Antibody Fv designs against a putative Mycobacterium membrane protein

The starting design is an antibody Fv that sits across a loop and neighbouring helices of its target, a putative membrane protein from Mycobacterium. The target sequence may represent just one domain.

Target sequence: MRDHFFGRHQARRLSRRFARVGVEIPSGRLREMLVGMPVSDDEMTSVSFALIAIRINHENRVAKVRRLQRRCRQALISVGLASSR

Starting design: VH: EVQLVESGGGLVQPGGSLRLSCAASGYTFSNFIMNWVRQAPGKGLEWVGWIITAVGSTTYAADFKRRFTFSLDTSKSTAYLQMNSLRAEDTAVYYCAKLTISLDRKTFGMDVWGQGTLVTVSS VL: DIQMTQSPSSLSASVGDRVTITCSASQDISKLLNWYQQKPGKAPKVLIYFANRLQSGVPSRFSGSGSGTDFTLTISSLQPEDFATYYCQQLRSLPLTFGQGTKVEIK

The two are predicted to dock like this:
Amino acid sequence: MRDHFFGRHQARRLSRRFARVGVEIPSGRLREMLVGMPVSDDEMTSVSFALIAIRINHENRVAKVRRLQRRCRQALISVGLASSR
Amino acid sequence: EVQLVESGGGLVQPGGSLRLSCAASGYTFSNFIMNWVRQAPGKGLEWVGWIITAVGSTTYAADFKRRFTFSLDTSKSTAYLQMNSLRAEDTAVYYCAKLTISLDRKTFGMDVWGQGTLVTVSS
Amino acid sequence: DIQMTQSPSSLSASVGDRVTITCSASQDISKLLNWYQQKPGKAPKVLIYFANRLQSGVPSRFSGSGSGTDFTLTISSLQPEDFATYYCQQLRSLPLTFGQGTKVEIK
Repeated sequence: MRDHFFGRHQARRLSRRFARVGVEIPSGRLREMLVGMPVSDDEMTSVSFALIAIRINHENRVAKVRRLQRRCRQALISVGLASSR
Repeated sequence: EVQLVESGGGLVQPGGSLRLSCAASGYTFSNFIMNWVRQAPGKGLEWVGWIITAVGSTTYAADFKRRFTFSLDTSKSTAYLQMNSLRAEDTAVYYCAKLTISLDRKTFGMDVWGQGTLVTVSS
Repeated sequence: DIQMTQSPSSLSASVGDRVTITCSASQDISKLLNWYQQKPGKAPKVLIYFANRLQSGVPSRFSGSGSGTDFTLTISSLQPEDFATYYCQQLRSLPLTFGQGTKVEIK
């Protein structure tokens, strides 16, 4: 018996994440892929691009957080609240 | 009907600055990747970078990273390209292009382009 | 960076000719390759996506093939409106890169 409730929530979340990087794949189709239904070349290529764009966005966010952390550390050092390690 | 319209091109001296606009209409602005692509006179296409409109995340090709900045005004469905420290080799037509991948609509890649706006960097 | 090399840089052809343009990637790009047509004074227009799929509204005389590093655009019977410059583009990794272009001119 297939657990369609668990797969449905995951597929909807993934569909929204893909949409945020400009990749539109219906959540019903993503659910089919997640449970192992055959995937076309066009579908696999589209998913591959979506995953690339999501990874790039994540890396950009991490880099931005690291720059902010460096700026905050430098400000705290300048007012004597932290060491320059 | 989806449209992109660039504006803000013109003549500028080396070292100068210029801001280009890309106004989008007929489309939900927050659901694609906006690209900037340029073409020097008689030359090929060159990717400048992109902005992911839903989250504001930017990526630039290495040559532009410190001189060019992308931004958005979502209330106006408009993307901006701020160009600083302009050089003669920046002379080109600048396009904005929407990148969308949709299995339902069979839309893949840079499917909508603006008409382009000319930037001339000359003394 | 992934470099895209097109061949030939230009060609002259007559209406009705079969035209073949090639594009080579410096690294494996799978099928993440598009073909664009650009006419003078106009923005590029997507013809082929994912190496071999025809964009909606593009005439069936256009076709694409290839996967990995070597790709081909074919125009089976050249028409007057097909005289333009053609570009390939990889979407496998950033920066996105285009081939240098192939100009198809009337003989």

All structures here are models, and each verdict rests on a predicted interface score, not on a measured affinity. Numbering is sequential along each chain. Antibody residues are marked VH or VL.

CDR-H3 runs along the target loop, with backbone hydrogen bonds from VH I101 to target G22 and E24 and from VH L103 to E24. VH S102 and R105 also engage E24. Target F49 is surrounded by VH I33, W50, L99 and I101 and by VL L32 and L91. On one flank, VL K31 and R53 form salt bridges with target D41 and D42. On the other, VH S57, T58 and T59 hydrogen-bond to target N60.

Each design is built on the baseline, meaning the best design so far, and compared with it.

1. VL L94F is inferior to the starting design by the score. The CDR-L3 leucine rests against target I56, whereas the phenylalanine variant cannot be placed reliably on the target. A rigid aromatic ring may be too bulky here. Leucine stays.

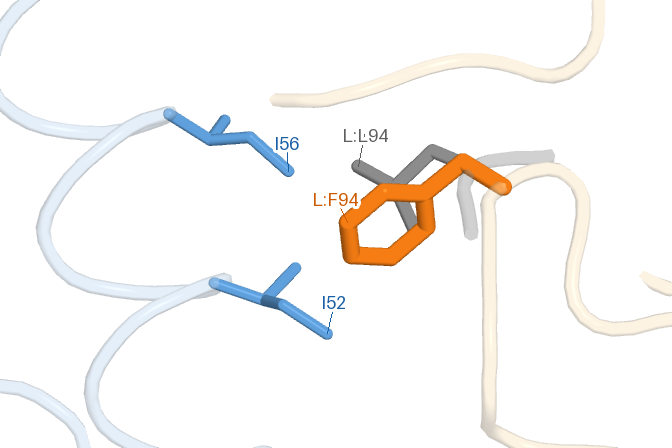
VL L94F near target I52 and I56, with the old side chain gray, the new one orange and target residues blue. These views use one predicted model apiece and draw its polar contacts as dashes; the text counts only contacts that most of the models share.

2. VH N31V, I101Y and S102N together underperform by a wide margin in silico, and are dropped. VH N31 only grazes the target, but I101 lies against target V23, S46 and F49, and S102 hydrogen-bonds to E24. No dependable binding mode emerges. Crowding at the centre of CDR-H3 is a plausible cause, though the changes cannot be judged separately.

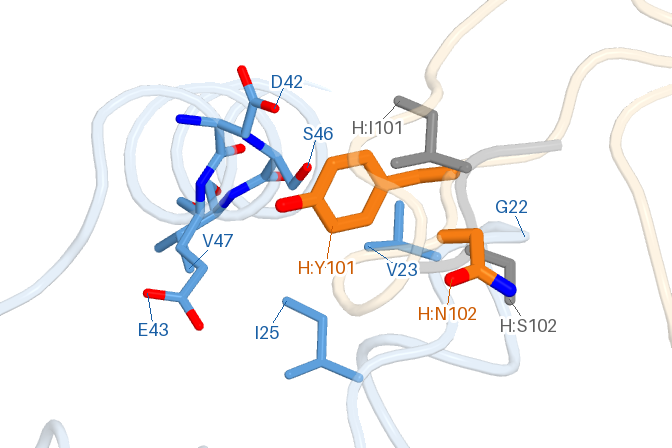
VH I101Y and S102N, laid onto the earlier design's pose, near target G22, V23, I25, D42, E43, S46 and V47.

3. VL L94P outperforms the baseline in silico and is carried forward. Proline keeps the contact with target I56, while VH L103 loses its contact with target I25. The contacts do not explain the gain. Proline may steady CDR-L3 while remaining compact enough for a spot where phenylalanine fares poorly.

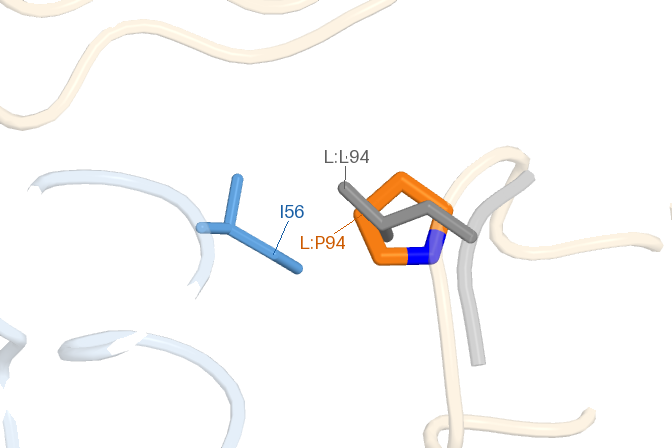
VL L94P beside target I56.

4. With VH L103F, the design is inferior by the score. In this baseline the CDR-H3 leucine lies against target D42 and E43. The variant's placement is uncertain, so it offers no contacts to compare. Extra bulk may be unhelpful beside these acidic residues, and leucine is retained.

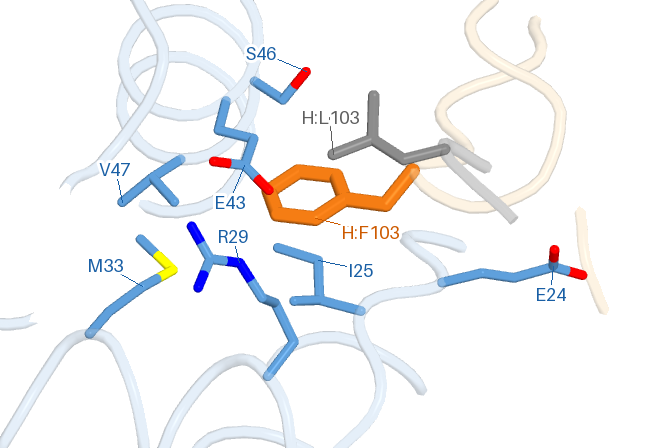
VH L103F with target E24, I25, R29, M33, E43, S46 and V47.

5. VL L32F is far inferior by the score and is discarded. The CDR-L1 leucine fits against target T45 and F49, and replacing it leaves no trustworthy model of the complex. Although aromatic rings often pair well, the space beside F49 seems better suited to leucine's shape.

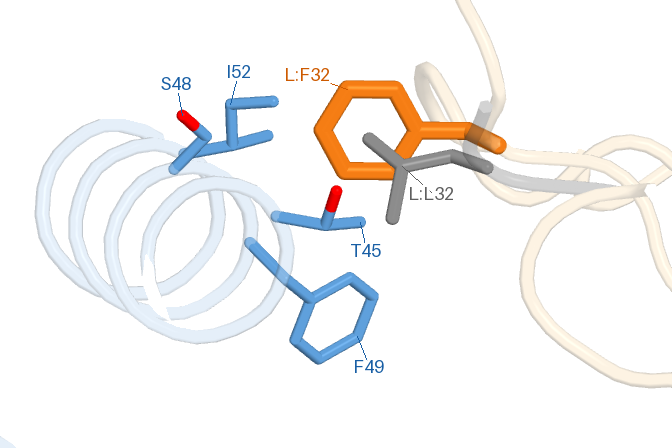
VL L32F with target T45, S48, F49 and I52.

6. The pair VH N31S and T100S is superior by the score, and both changes enter the baseline. The old residues, in CDR-H1 and CDR-H3, only brush the target around G22 and E24. The serines still skim G22 but no longer reach E24. No new contact accounts for the gain, and neither change can be credited alone.

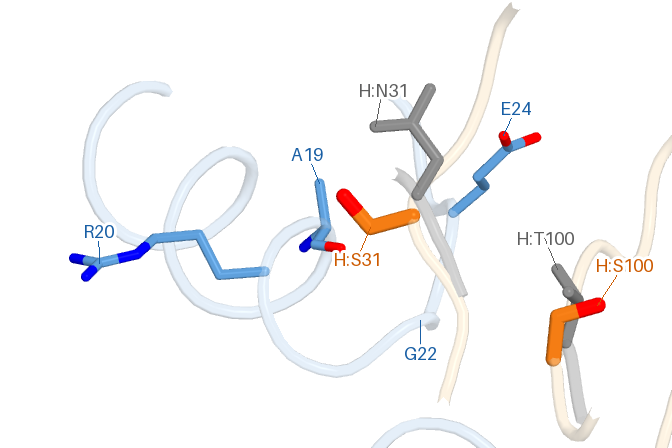
VH N31S and T100S near target A19, R20, G22 and E24.

7. VL F50Y underperforms badly in silico. The CDR-L2 phenylalanine lies across target D42, T45 and S46, while the tyrosine variant has no reliable placement. The only addition is a hydroxyl, which may clash or become buried without a hydrogen-bond partner. The baseline keeps phenylalanine.

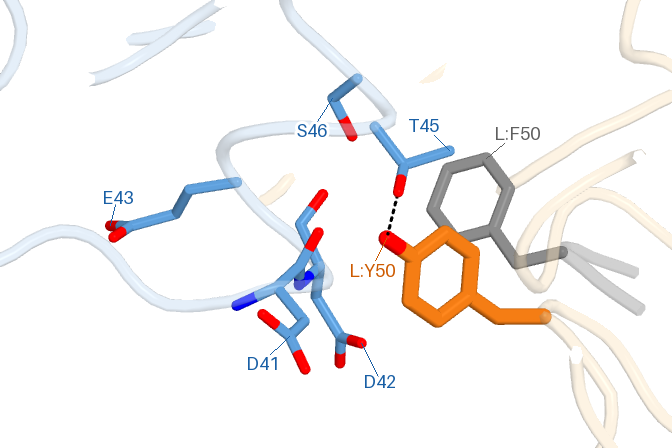
VL F50Y with target D41, D42, E43, T45 and S46.

8. Combining VH W50F with I101M gives a design far inferior by the score, and neither is kept. VH W50 in CDR-H2 spans target F49 and I56, and VH I101 touches target V23 and F49. The variant's binding mode is unresolved. A smaller ring and a more flexible chain could both loosen the enclosure of F49, but either change might be responsible.

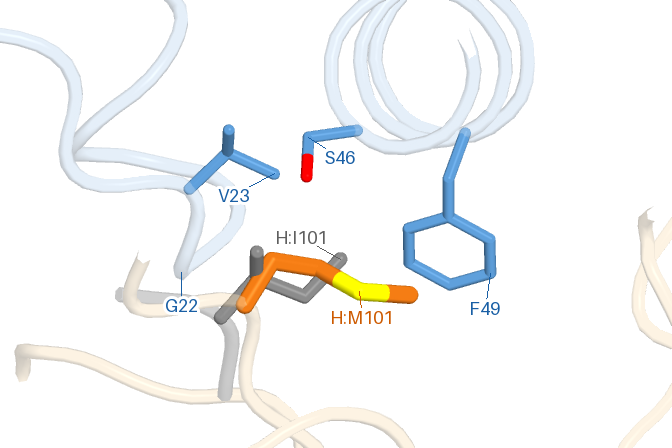
VH I101M with target G22, V23, S46 and F49.

9. In silico, VH R105G underperforms heavily. The CDR-H3 arginine forms a salt bridge with target E24, and with glycine the complex cannot be modelled with confidence. Glycine removes the positive charge and frees the backbone, either of which could unsettle the loop. Arginine remains.

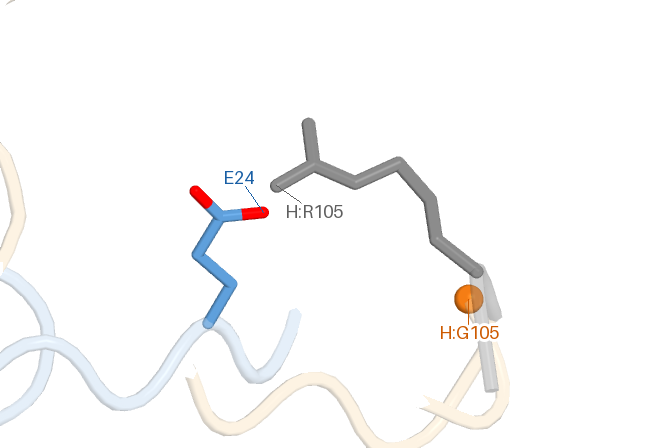
VH R105G beside target E24.

10. VH S100K outperforms the baseline in silico and is adopted. Serine only grazes target G22, whereas lysine lies along target E24 and forms a salt bridge with it. Its reach and positive charge probably explain the gain, turning a marginal CDR-H3 position into a partner for the glutamate.

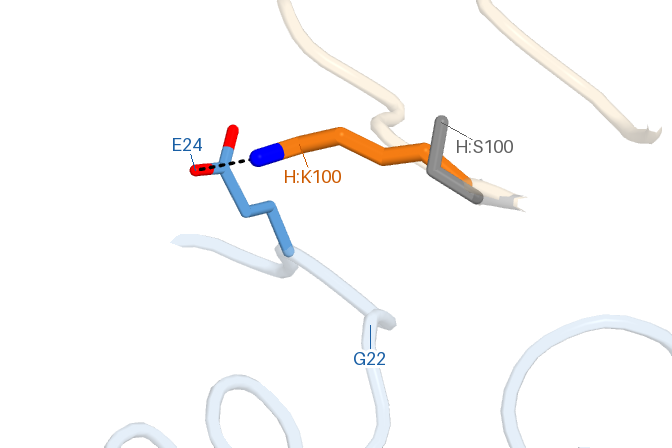
VH S100K with target G22 and E24.

11. VH R105K is about level with the baseline by the score, so arginine stays. Lysine preserves the salt bridge with target E24. Set beside the glycine result, this suggests that a long, positive side chain matters more here than arginine's particular shape.

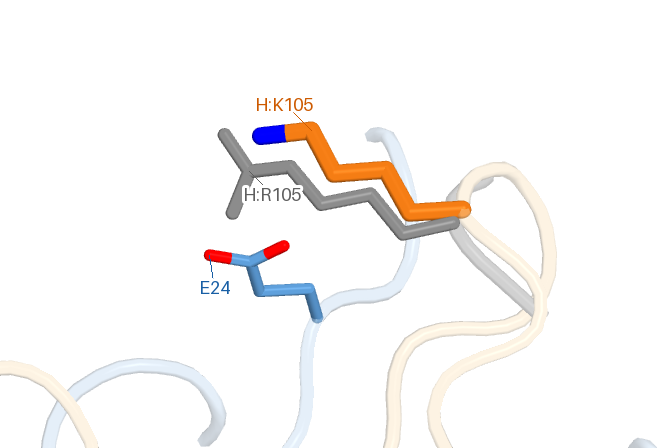
VH R105K beside target E24.

12. The score is essentially unchanged by VH A54M. Both alanine and methionine at this CDR-H2 position lean on target R20, and the longer chain finds no additional partner. The spot appears to have room to spare without rewarding bulk. Alanine is kept.

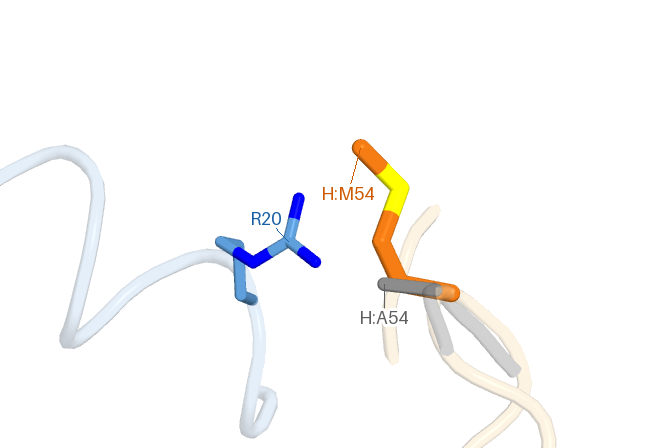
VH A54M beside target R20.

13. VH D104I and F108Y with VL R92F make a design that is superior by the score, and it becomes the baseline. VH D104 scarcely reaches target P26, whereas isoleucine sits against both E24 and P26. Position 108 of VH only brushes target S46 either way, and VL 92 contacts target I52 before and after. VH K100 loses its salt bridge with target E24. Removing a negative charge near E24 and offering nonpolar surfaces to P26 and I52 could outweigh that loss, but no single change is isolated.

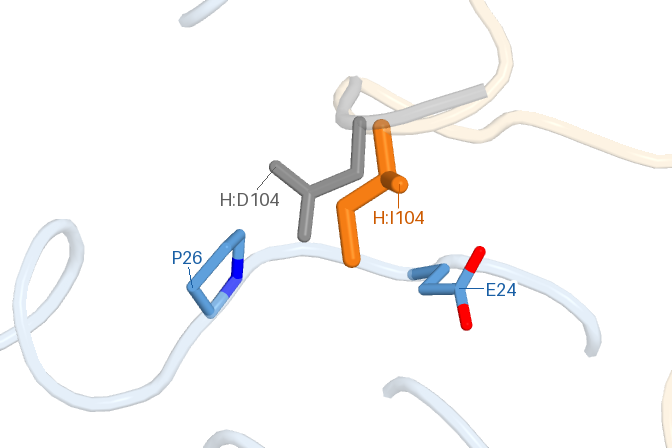
VH D104I with target E24 and P26.

14. VL F92I performs on a par with the baseline in silico. Isoleucine keeps the contact with target I52, although neighbouring VL L91 loses its contact with target F49. Either an aromatic or an aliphatic side chain seems acceptable at this CDR-L3 position. Phenylalanine stays.

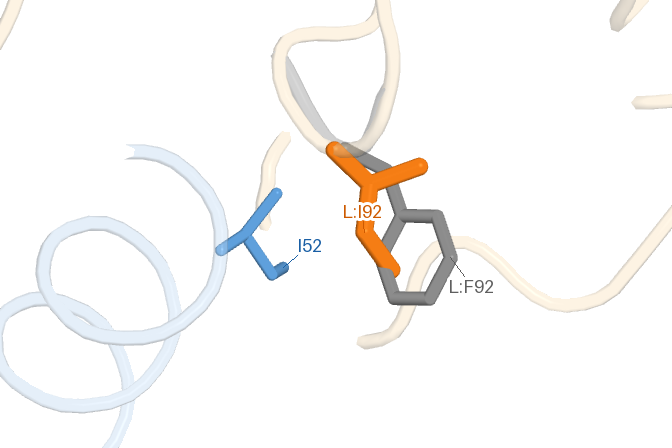
VL F92I beside target I52.

15. Together, VH A54G, L103F and I104L underperform in silico and are set aside. Glycine nearly loses touch with target R20, and VH L104 keeps target P26 but not E24. VH F103 retains the backbone hydrogen bond to target E24 and the contacts with I25 and E43, adding D42 and S46. VH K100 regains its salt bridge, while VH I101 loses target S46. The added contacts bring no net benefit. This agrees with design 4, though the other changes may contribute.

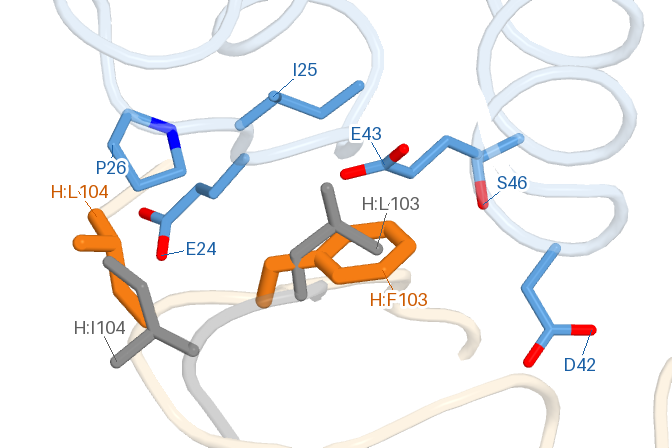
VH L103F and I104L with target E24, I25, P26, D42, E43 and S46.

16. VH L103W with VL L32I and L91I is far inferior by the score, and the baseline stands. Tryptophan keeps leucine's contacts, reaches target D42 and hydrogen-bonds to S46, and VH K100 again pairs with target E24. However, VL I32 loses target F49 and VL I91 only grazes it. VH W50, VH I104 and VL F50 also lose target I56, E24 and S46, respectively. Looser packing around F49 is a likely cost, although the tryptophan could share the blame.

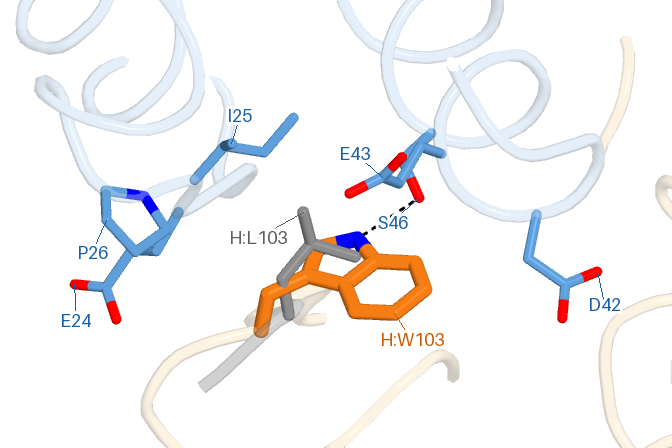
VH L103W with target E24, I25, P26, D42, E43 and S46.

The best overall is design 13, which is far superior to the start by the score and has a confidently predicted interface. It carries VH N31S, T100K, D104I and F108Y, plus VL R92F and L94P.

Final design: VH: EVQLVESGGGLVQPGGSLRLSCAASGYTFSSFIMNWVRQAPGKGLEWVGWIITAVGSTTYAADFKRRFTFSLDTSKSTAYLQMNSLRAEDTAVYYCAKLKISLIRKTYGMDVWGQGTLVTVSS VL: DIQMTQSPSSLSASVGDRVTITCSASQDISKLLNWYQQKPGKAPKVLIYFANRLQSGVPSRFSGSGSGTDFTLTISSLQPEDFATYYCQQLFSPPLTFGQGTKVEIK

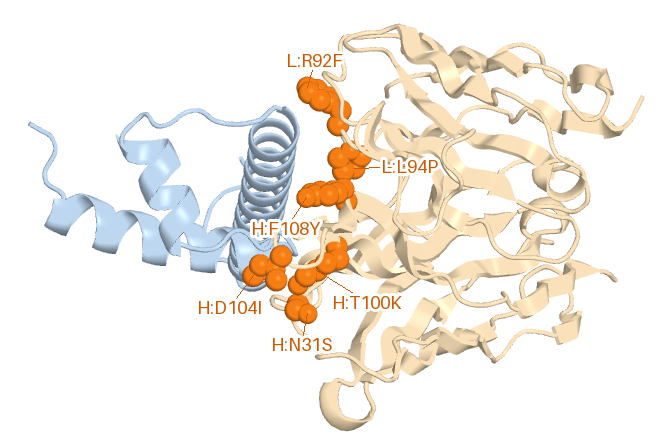
The whole final complex, with the target pale blue, the Fv pale orange and side chains that differ from the start as orange spheres.

The predictions favor a close-fitting nonpolar enclosure for target F49, built from VH I33, W50, L99 and I101 and VL L32 and L91. They also favor compact proline at VL 94 against target I56, and phenylalanine at VL 50 against target D42, T45 and S46. Phenylalanine and isoleucine serve about equally at VL 92, facing target I52.

Along the target loop, the favored design keeps the backbone hydrogen bonds of VH I101 and L103, the hydrogen bond from VH S102 to target E24, and isoleucine at VH 104 against target P26. Long, positive side chains at VH 100 and 105 are favored near E24, although neither forms a salt bridge in the final model. The polar contacts from VL K31 and R53 to target D41 and D42, and from VH 57 to 59 to target N60, remain in that model but are untested by substitution.

The predictions argue against phenylalanine at VL 32, VL 94 or VH 103, tyrosine at VL 50, glycine at VH 105, and combinations that disturb the residues around target F49.